Antibody recognition of a zinc-finger domain protein from Rhodospirillales

A loop tyrosine, with a broad ring to lean on and a backbone open to hydrogen bonding, is the most distinctive residue of this site. It belongs to a transcription factor zinc-finger domain-containing protein from Rhodospirillales, the target for a ranked series of antibody Fv variants.

Target sequence: MSNELSIKRGTKTDPADVGSIDKSKLGILLAKPPQTETEGQAAYSGYTQCPWCGHVGWTVGLDTNYYVDIVCGSCGGYFRA

Starting antibody: VH: QVQLQESGPGLVKPSETLSLTCTVSGFSGNFPYDHWVRQAPGKGLEWLGVIDEFGRPIYNTPFTSRLTISVDTSKNQFSLKLSSVTAADTAVYYCAREAWRYKWHWGQGTLVTVSS VL: EIVLTQSPDFQSVTPKEKVTITCRASQSVRNSLHWYQQKPDQSPKLLIKHVSTLVSGIPSRFSGSGSGTDFTLTINSLEAEDAATYYCQQNIPTPPTFGQGTKLEIK

The predicted pose of the binder on its target:
Amino acid sequence: MSNELSIKRGTKTDPADVGSIDKSKLGILLAKPPQTETEGQAAYSGYTQCPWCGHVGWTVGLDTNYYVDIVCGSCGGYFRA
Amino acid sequence: QVQLQESGPGLVKPSETLSLTCTVSGFSGNFPYDHWVRQAPGKGLEWLGVIDEFGRPIYNTPFTSRLTISVDTSKNQFSLKLSSVTAADTAVYYCAREAWRYKWHWGQGTLVTVSS
Amino acid sequence: EIVLTQSPDFQSVTPKEKVTITCRASQSVRNSLHWYQQKPDQSPKLLIKHVSTLVSGIPSRFSGSGSGTDFTLTINSLEAEDAATYYCQQNIPTPPTFGQGTKLEIK
Repeated sequence: MSNELSIKRGTKTDPADVGSIDKSKLGILLAKPPQTETEGQAAYSGYTQCPWCGHVGWTVGLDTNYYVDIVCGSCGGYFRA
Repeated sequence: QVQLQESGPGLVKPSETLSLTCTVSGFSGNFPYDHWVRQAPGKGLEWLGVIDEFGRPIYNTPFTSRLTISVDTSKNQFSLKLSSVTAADTAVYYCAREAWRYKWHWGQGTLVTVSS
Repeated sequence: EIVLTQSPDFQSVTPKEKVTITCRASQSVRNSLHWYQQKPDQSPKLLIKHVSTLVSGIPSRFSGSGSGTDFTLTINSLEAEDAATYYCQQNIPTPPTFGQGTKLEIK
């Protein structure tokens, strides 16, 4: 029996909406595993999957009370999780 | 063509639980968010909450203790339960599926009356 | 939570006249401001997205303008079928919020 990581699949952001996003509040799906404890320990972090390119990675800047706009560090696509 | 249809009892007694289901048909592609919105007679639109395709809900603050939203993706349905209702909960209840932030597909609405 | 305040709450208008409805946000919503029309016994219908972009199939007499916190919906030559309640909506931060509505009636 294998263990699976809990991965939040993202929801694509329409390119027409990207200009409306407050980019100072973006979550970040890291292209590579966290390099420091700070990156890996950001409040409300976890694994997400980019709906554009399929990249799965550690994501910082999530929130348990709100959906957060996220930029994919692998492909640059915008999504929400 | 996308259609949303609310279903459930139109009359609910005070203190009981209001329960509605929205059935979605004709939709293909991503359905990121499913919303519930209500409108008391003669009043404006009141957003109740949202659930994503993975079953993660977010509720409007006044409703956090009474509201449960759930989704059944295998049936293309999402549901609302509002506990401990009073006459103030009498409203037309709309379900809506958000394809884009600005583009919601709305149901036609169902009136729920809370009365003895 | 972002509060949207519309003005006026109600307006009785003569056909063919110009109607202006305003919406003010409690904080910047950038361009994430949309306008809905709701006729009696119907669900809301999107008229204008992203402040000023007219949705396909909506008559060109409708227009929108503004930015940041102050927005305007304009109907340049009111038709009888435009009698309805109009709502502004923002949907950038969760939760999405609606203005309280502006009801237009025909004189």

All structures here are predicted, and every verdict on binding is computed from their interfaces rather than measured. Numbering is sequential along each chain. Antibody residues are marked heavy or light, and all others are the target's.

In the starting design, heavy Tyr33, Val50, Asp52 and Ile58 surround that tyrosine, Tyr67. Heavy Arg101 pairs with Asp69 on a nearby strand, while light Ile92 rests against Ser20 in a helix. This design is the first reference, and swaps carry forward only when a variant outranks the reference and replaces it.

Trial 1 combines heavy R56G with light N31Q and P95G, and predicted affinity is lower. In the reference, heavy Arg56 makes a backbone hydrogen bond with Tyr67, light Pro95 lies against Tyr66, and light Asn31 grazes Ser20. The variant cannot be placed reliably. The glycines may loosen their loops, but no single swap can be blamed.

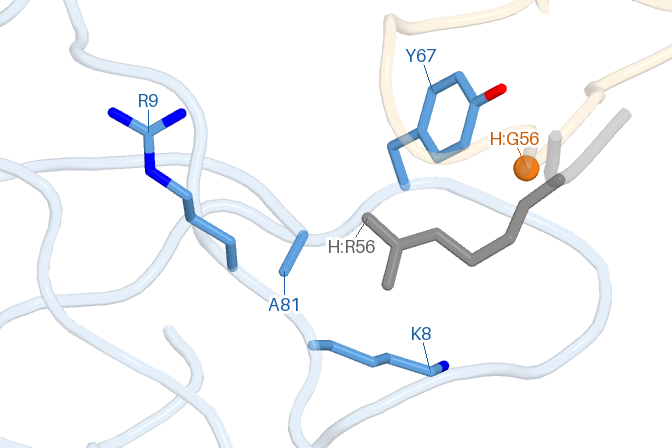
Heavy R56G is overlaid on the reference pose near Lys8, Arg9 and Tyr67, with the old side chain gray, the new one orange and target residues blue. Here and below, any dashes link polar atoms that lie close in one sampled model; some don't hold up in repeat predictions, and the text doesn't count them.

Trial 2, heavy Y33N, R56K and E98A, is predicted to impair binding. Heavy Tyr33 had packed against Tyr67 and Arg80, heavy Arg56 had bonded to Tyr67, and heavy Glu98 had no steady partner. No dependable pose emerges, though a small amide seems a poor substitute for the tyrosine ring.

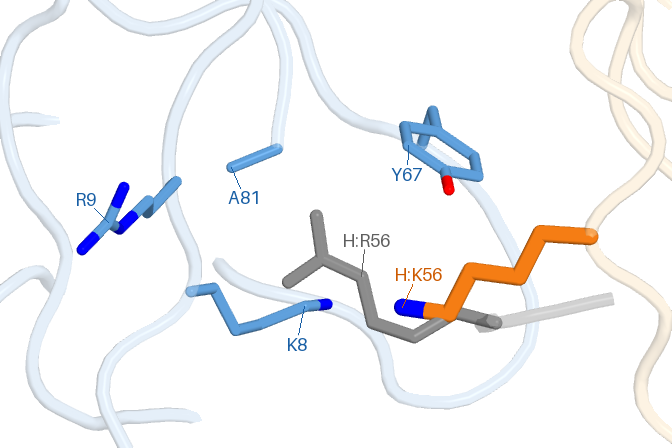
Heavy R56K is shown with Lys8, Arg9 and Tyr67.

Trial 3 makes heavy Y33R alone and is expected to hurt. The ring that met Tyr67 and Arg80 gives way to a flexible, positive side chain. Its new contacts are uncertain, but lost packing and repulsion from Arg80 are both plausible costs.

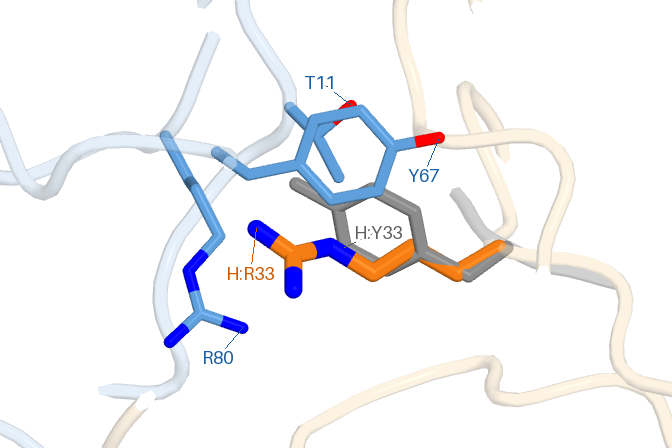
Heavy Y33R is laid onto the reference pose beside Thr11, Tyr67 and Arg80.

In trial 4, heavy P57L and R101W with light I92V are predicted to be damaging. Heavy Pro57 had only brushed Tyr67, and light Ile92 had packed against Ser20. The model settles on no clear pose. Tryptophan cannot reproduce the salt bridge from heavy Arg101 to Asp69, which may be part of the cause.

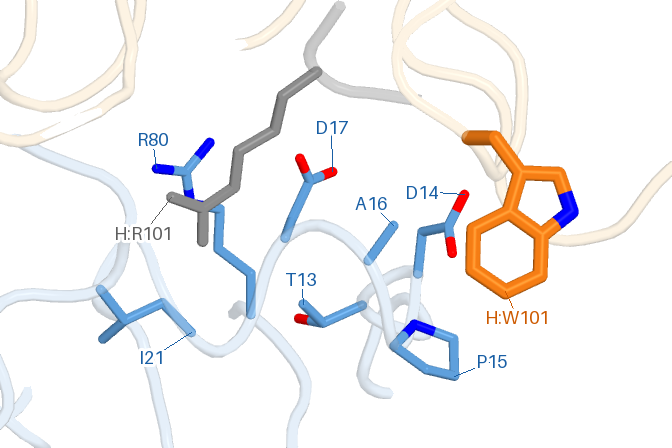
Heavy R101W is laid onto the reference pose near Asp14, Asp17 and Arg80.

Trial 5 pairs heavy W100I with light R30G, and predicted affinity is much higher. Heavy Trp100 had packed and hydrogen-bonded with Asp14, and light Arg30 had formed a salt bridge with Asp22. Neither replacement holds a steady contact. Elsewhere, however, heavy Tyr33 now reaches Thr11 and heavy Glu98 forms a salt bridge with Arg80. Shedding bulk may let the antibody seat itself better, although the share of each swap is unknown. This variant becomes the reference.

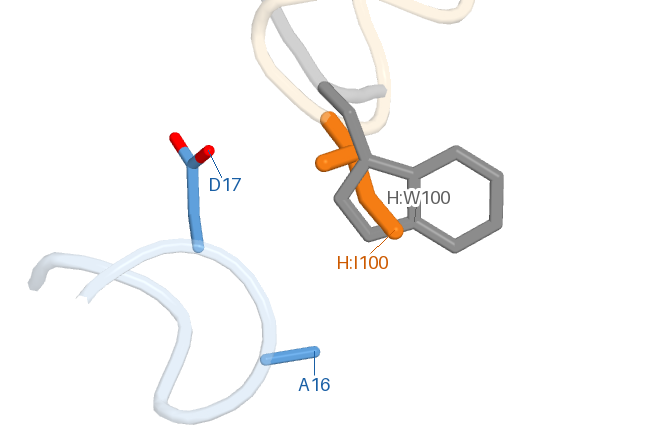
Heavy W100I appears near Ala16 and Asp17, with the old antibody laid onto the new pose.

Trial 6, heavy R101I with light P95M, is expected to hurt badly. In the reference, heavy Arg101 lies along Asp17 and Arg80 while pairing with Asp69, and light Pro95 no longer has a steady contact. The variant has no trustworthy pose, and the missing charge partner for Asp69 is the likelier cause.

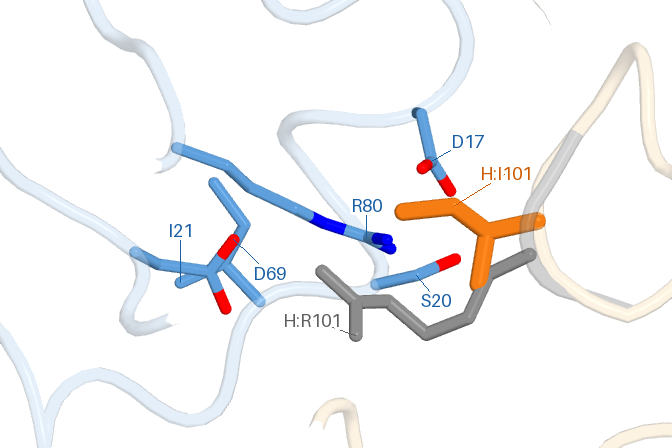
Heavy R101I is overlaid on the reference pose among Asp17, Asp69 and Arg80.

Trial 7 brings heavy F54K and R101L together with light P95L, and predicted affinity is far lower. Heavy Phe54 had skimmed Arg9, where a lysine could be repelled, and leucine cannot take over the pairing of heavy Arg101 with Asp69. With no reliable pose, these remain inferences, and losing the light-chain proline may also contribute.

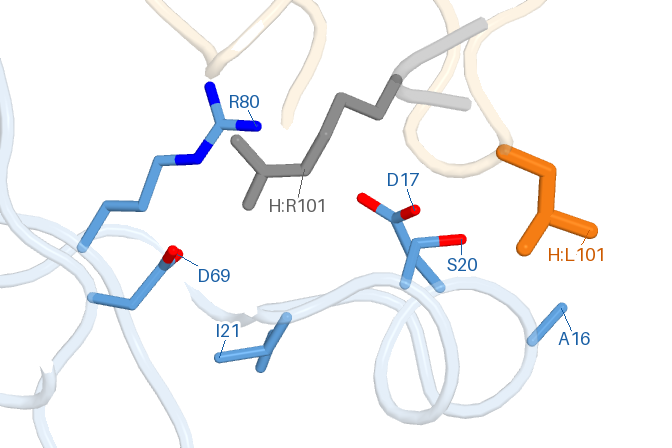
Heavy R101L is overlaid on the reference pose among Asp17, Asp69 and Arg80.

Trial 8, the single swap heavy I58L, is predicted to impair binding. Isoleucine touches both Tyr66 and Tyr67, whereas leucine keeps only Tyr66. New packing between light His50 and Asp14 does not make up the difference. Since the two side chains are isomers, the position of the branch appears to matter.

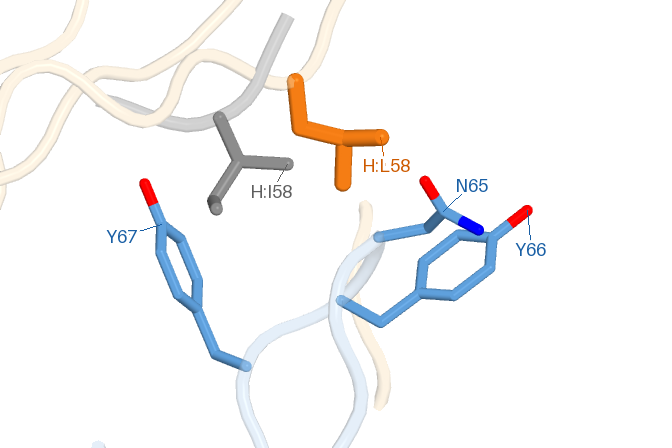
Heavy I58L is shown beside Asn65, Tyr66 and Tyr67.

In trial 9, heavy E53L and light P95M are predicted to be tolerated, ranking about level with the reference. Neither position has a steady target contact before or after, although the pose differs. The result points further toward heavy R101I as the problem in trial 6. Neither swap is kept.

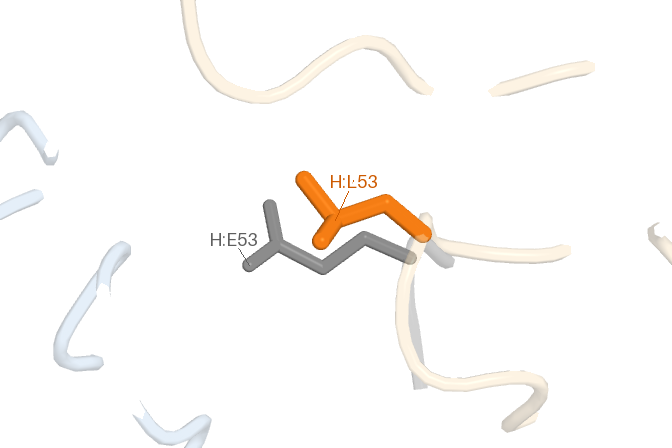
Heavy E53L is shown with the old antibody laid onto the new pose and no target residue near enough to draw.

Trial 10 makes light P95G alone and is predicted to be severely damaging. Neither proline nor glycine steadily touches the target, yet the pose shifts: heavy Tyr33 loses Thr11 and Arg80, and heavy Glu98 loses its salt bridge. Because methionine is accepted in trial 9, the trouble may be glycine's flexibility more than a strict need for proline.

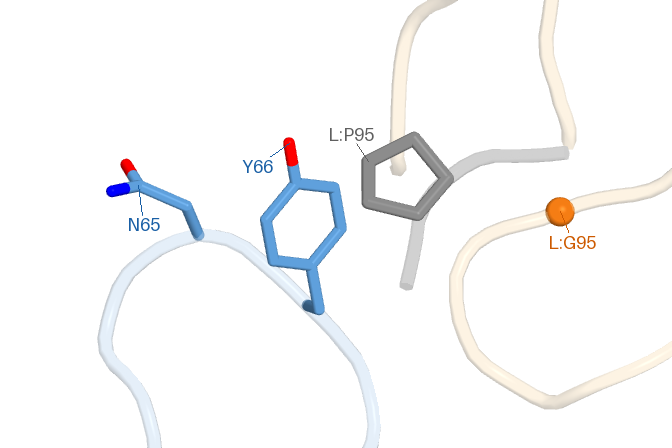
Light P95G is shown with Asn65 and Tyr66.

Trial 11, heavy F31Y, is predicted to improve binding. Phenylalanine had made only glancing contact with Thr11, while tyrosine packs against Arg9 and hydrogen-bonds to it. The added hydroxyl plausibly suits this polar loop, and the variant becomes the reference.

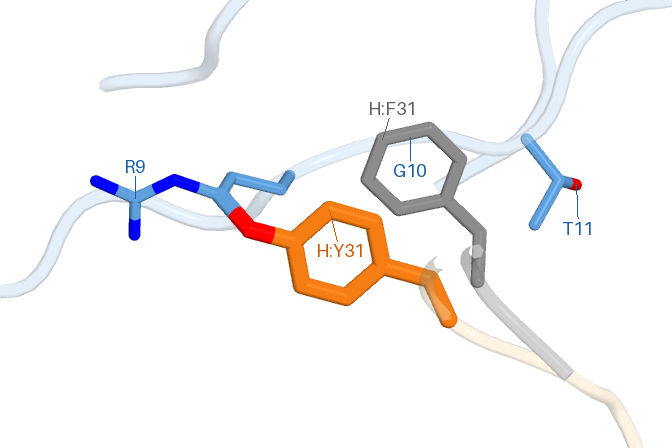
Heavy F31Y appears by Arg9, Gly10 and Thr11, with the old antibody laid onto the new pose.

With heavy D52M and light S32Y in trial 12, predicted affinity is much lower. Heavy Asp52 had held Tyr67 through packing and a backbone hydrogen bond, and light Ser32 had hydrogen-bonded to Asp17 and Ser20. No convincing pose remains. Both swaps put larger, less polar groups into close polar contacts, so either could be responsible.

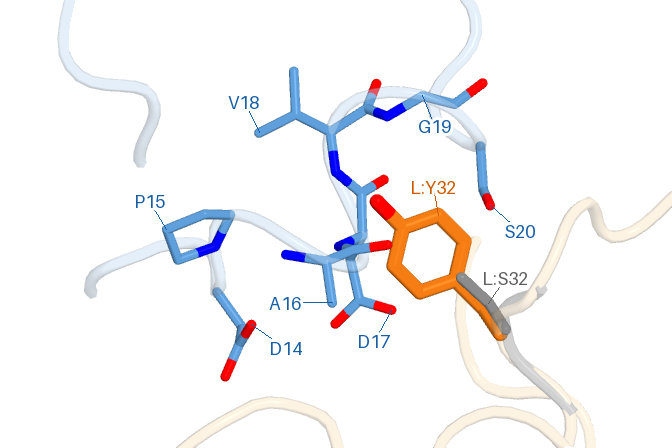
Light S32Y is laid onto the reference pose near Asp14, Asp17 and Ser20.

Trial 13, heavy R56Y, is expected to hurt. The backbone hydrogen bond with Tyr67 survives and heavy Ile58 gains Asn65, but the arginine's packing against Lys8 is gone. Removing a positive charge from beside Lys8 is evidently not enough, perhaps because a rigid ring fits poorly here.

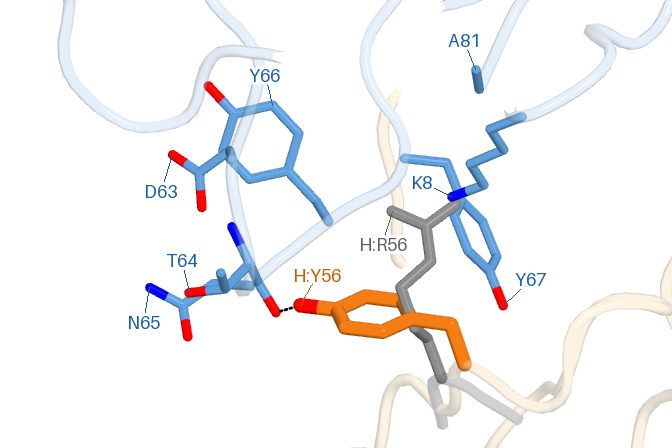
Heavy R56Y is shown with Lys8, Asn65, Tyr66 and Tyr67.

Trial 14 combines heavy Y31F, R56N and I100W, and the set is predicted to be advantageous. Heavy Phe31 gives up the hydrogen bond to Arg9 but still packs there and makes a backbone hydrogen bond with Thr11. Heavy Asn56 keeps the Tyr67 bond without placing a like charge by Lys8. Heavy Trp100 covers Lys12, Thr13 and Asp14, a stretch that isoleucine hardly reached, and heavy Asn30 now engages Thr11 and Lys12. The credit cannot be divided, but the return of two starting residues suggests that their value depends on context. All three swaps pass into the reference.

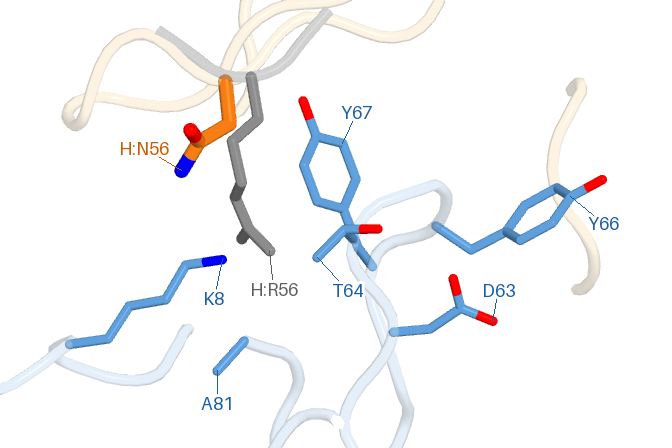
Heavy R56N is shown with Lys8, Tyr66 and Tyr67.

In trial 15, heavy Y33F lowers predicted affinity. Phenylalanine packs against Thr11, Tyr67 and Arg80 just as tyrosine does. The hydroxyl seems to matter, but the contacts do not show why.

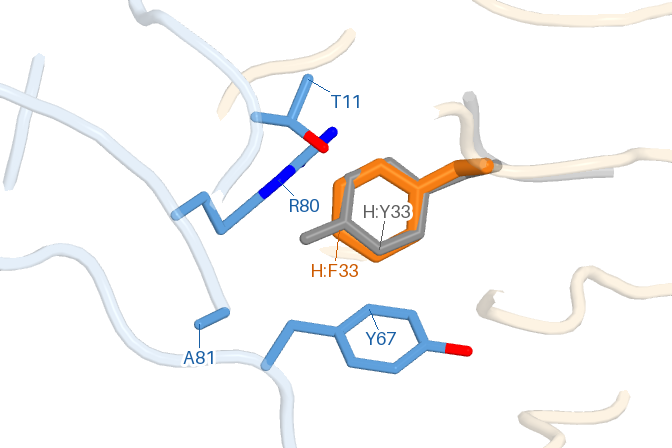
Heavy Y33F is shown among Thr11, Tyr67 and Arg80.

Trial 16, heavy N30T, N56V and E98Q, is predicted to impair binding greatly. Heavy Asn30 had hydrogen-bonded to the Lys12 backbone, heavy Asn56 had bonded to Tyr67, and heavy Glu98 had paired with Arg80. The variant's placement is uncertain. Neutral glutamine cannot sustain a salt bridge, and the branched replacements may disturb their loops as well.

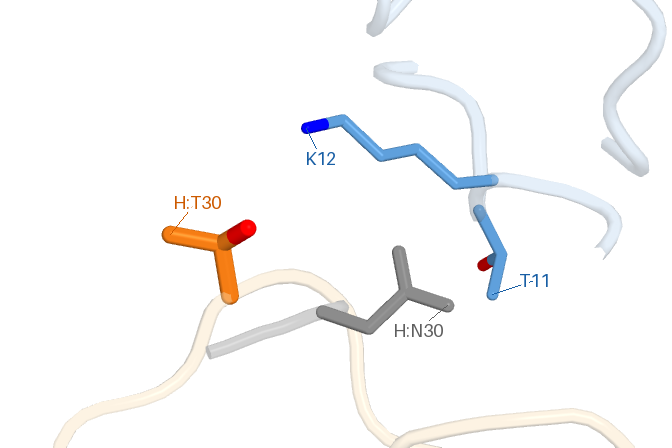
Heavy N30T is overlaid on the reference pose beside Thr11 and Lys12.

Trial 17 joins heavy F31M and I58L with light G30E and is expected to hurt considerably. Heavy Met31 retains the contacts with Arg9 and Thr11, but heavy Leu58 loses Asn65 and Tyr67. Light Glu30 presses on Ser20, which glycine had only grazed. Hydrogen bonds from heavy Asn30 to Lys12 and light Asn31 to Ser20 disappear, as does the packing of heavy Trp100 on Thr13. Trial 8 suggests that the leucine accounts for some of the loss.

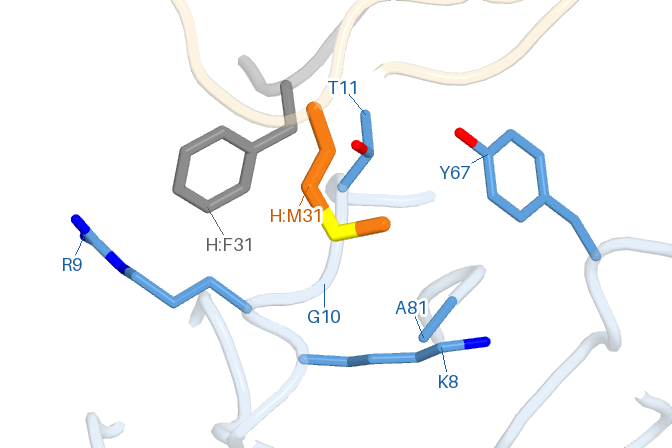
Heavy F31M appears near Arg9, Thr11 and Tyr67, with the old antibody laid onto the new pose.

The best design overall is that of trial 14. It differs from the start only by heavy R56N and light R30G, yet its predicted affinity is far higher. Its modelled interface is moderately confident.

Final antibody: VH: QVQLQESGPGLVKPSETLSLTCTVSGFSGNFPYDHWVRQAPGKGLEWLGVIDEFGNPIYNTPFTSRLTISVDTSKNQFSLKLSSVTAADTAVYYCAREAWRYKWHWGQGTLVTVSS VL: EIVLTQSPDFQSVTPKEKVTITCRASQSVGNSLHWYQQKPDQSPKLLIKHVSTLVSGIPSRFSGSGSGTDFTLTINSLEAEDAATYYCQQNIPTPPTFGQGTKLEIK

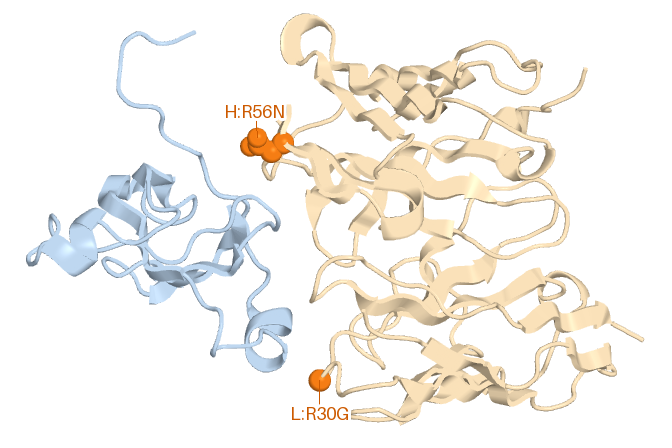
The whole final complex shows the target in pale blue and the antibody in pale orange, with side chains that differ from the start as orange spheres.

The predictions favor a binder that encloses Tyr67, with tyrosine at heavy 33 and isoleucine at heavy 58 alongside heavy Val50 and Asp52. They favor opposite charges for the target's strand residues, heavy Arg101 for Asp69 and heavy Glu98 for Arg80. Heavy Asn30, an aromatic ring at heavy 31 and heavy Trp100 follow the loop from Arg9 to Asp14, while small, polar light Ser32 meets the helix at Asp17 and Ser20. Compact, neutral asparagine at heavy 56 and glycine at light 30 complete the preferred set, though these choices, like several others, rest on combined swaps.

The predictions disfavor removing either charge partner of the strands, placing tyrosine at heavy 56 or glycine at light 95, and enlarging heavy 52 and light 32 together. Beside Tyr67, even phenylalanine for heavy Tyr33 or leucine for heavy Ile58 is expected to cost affinity.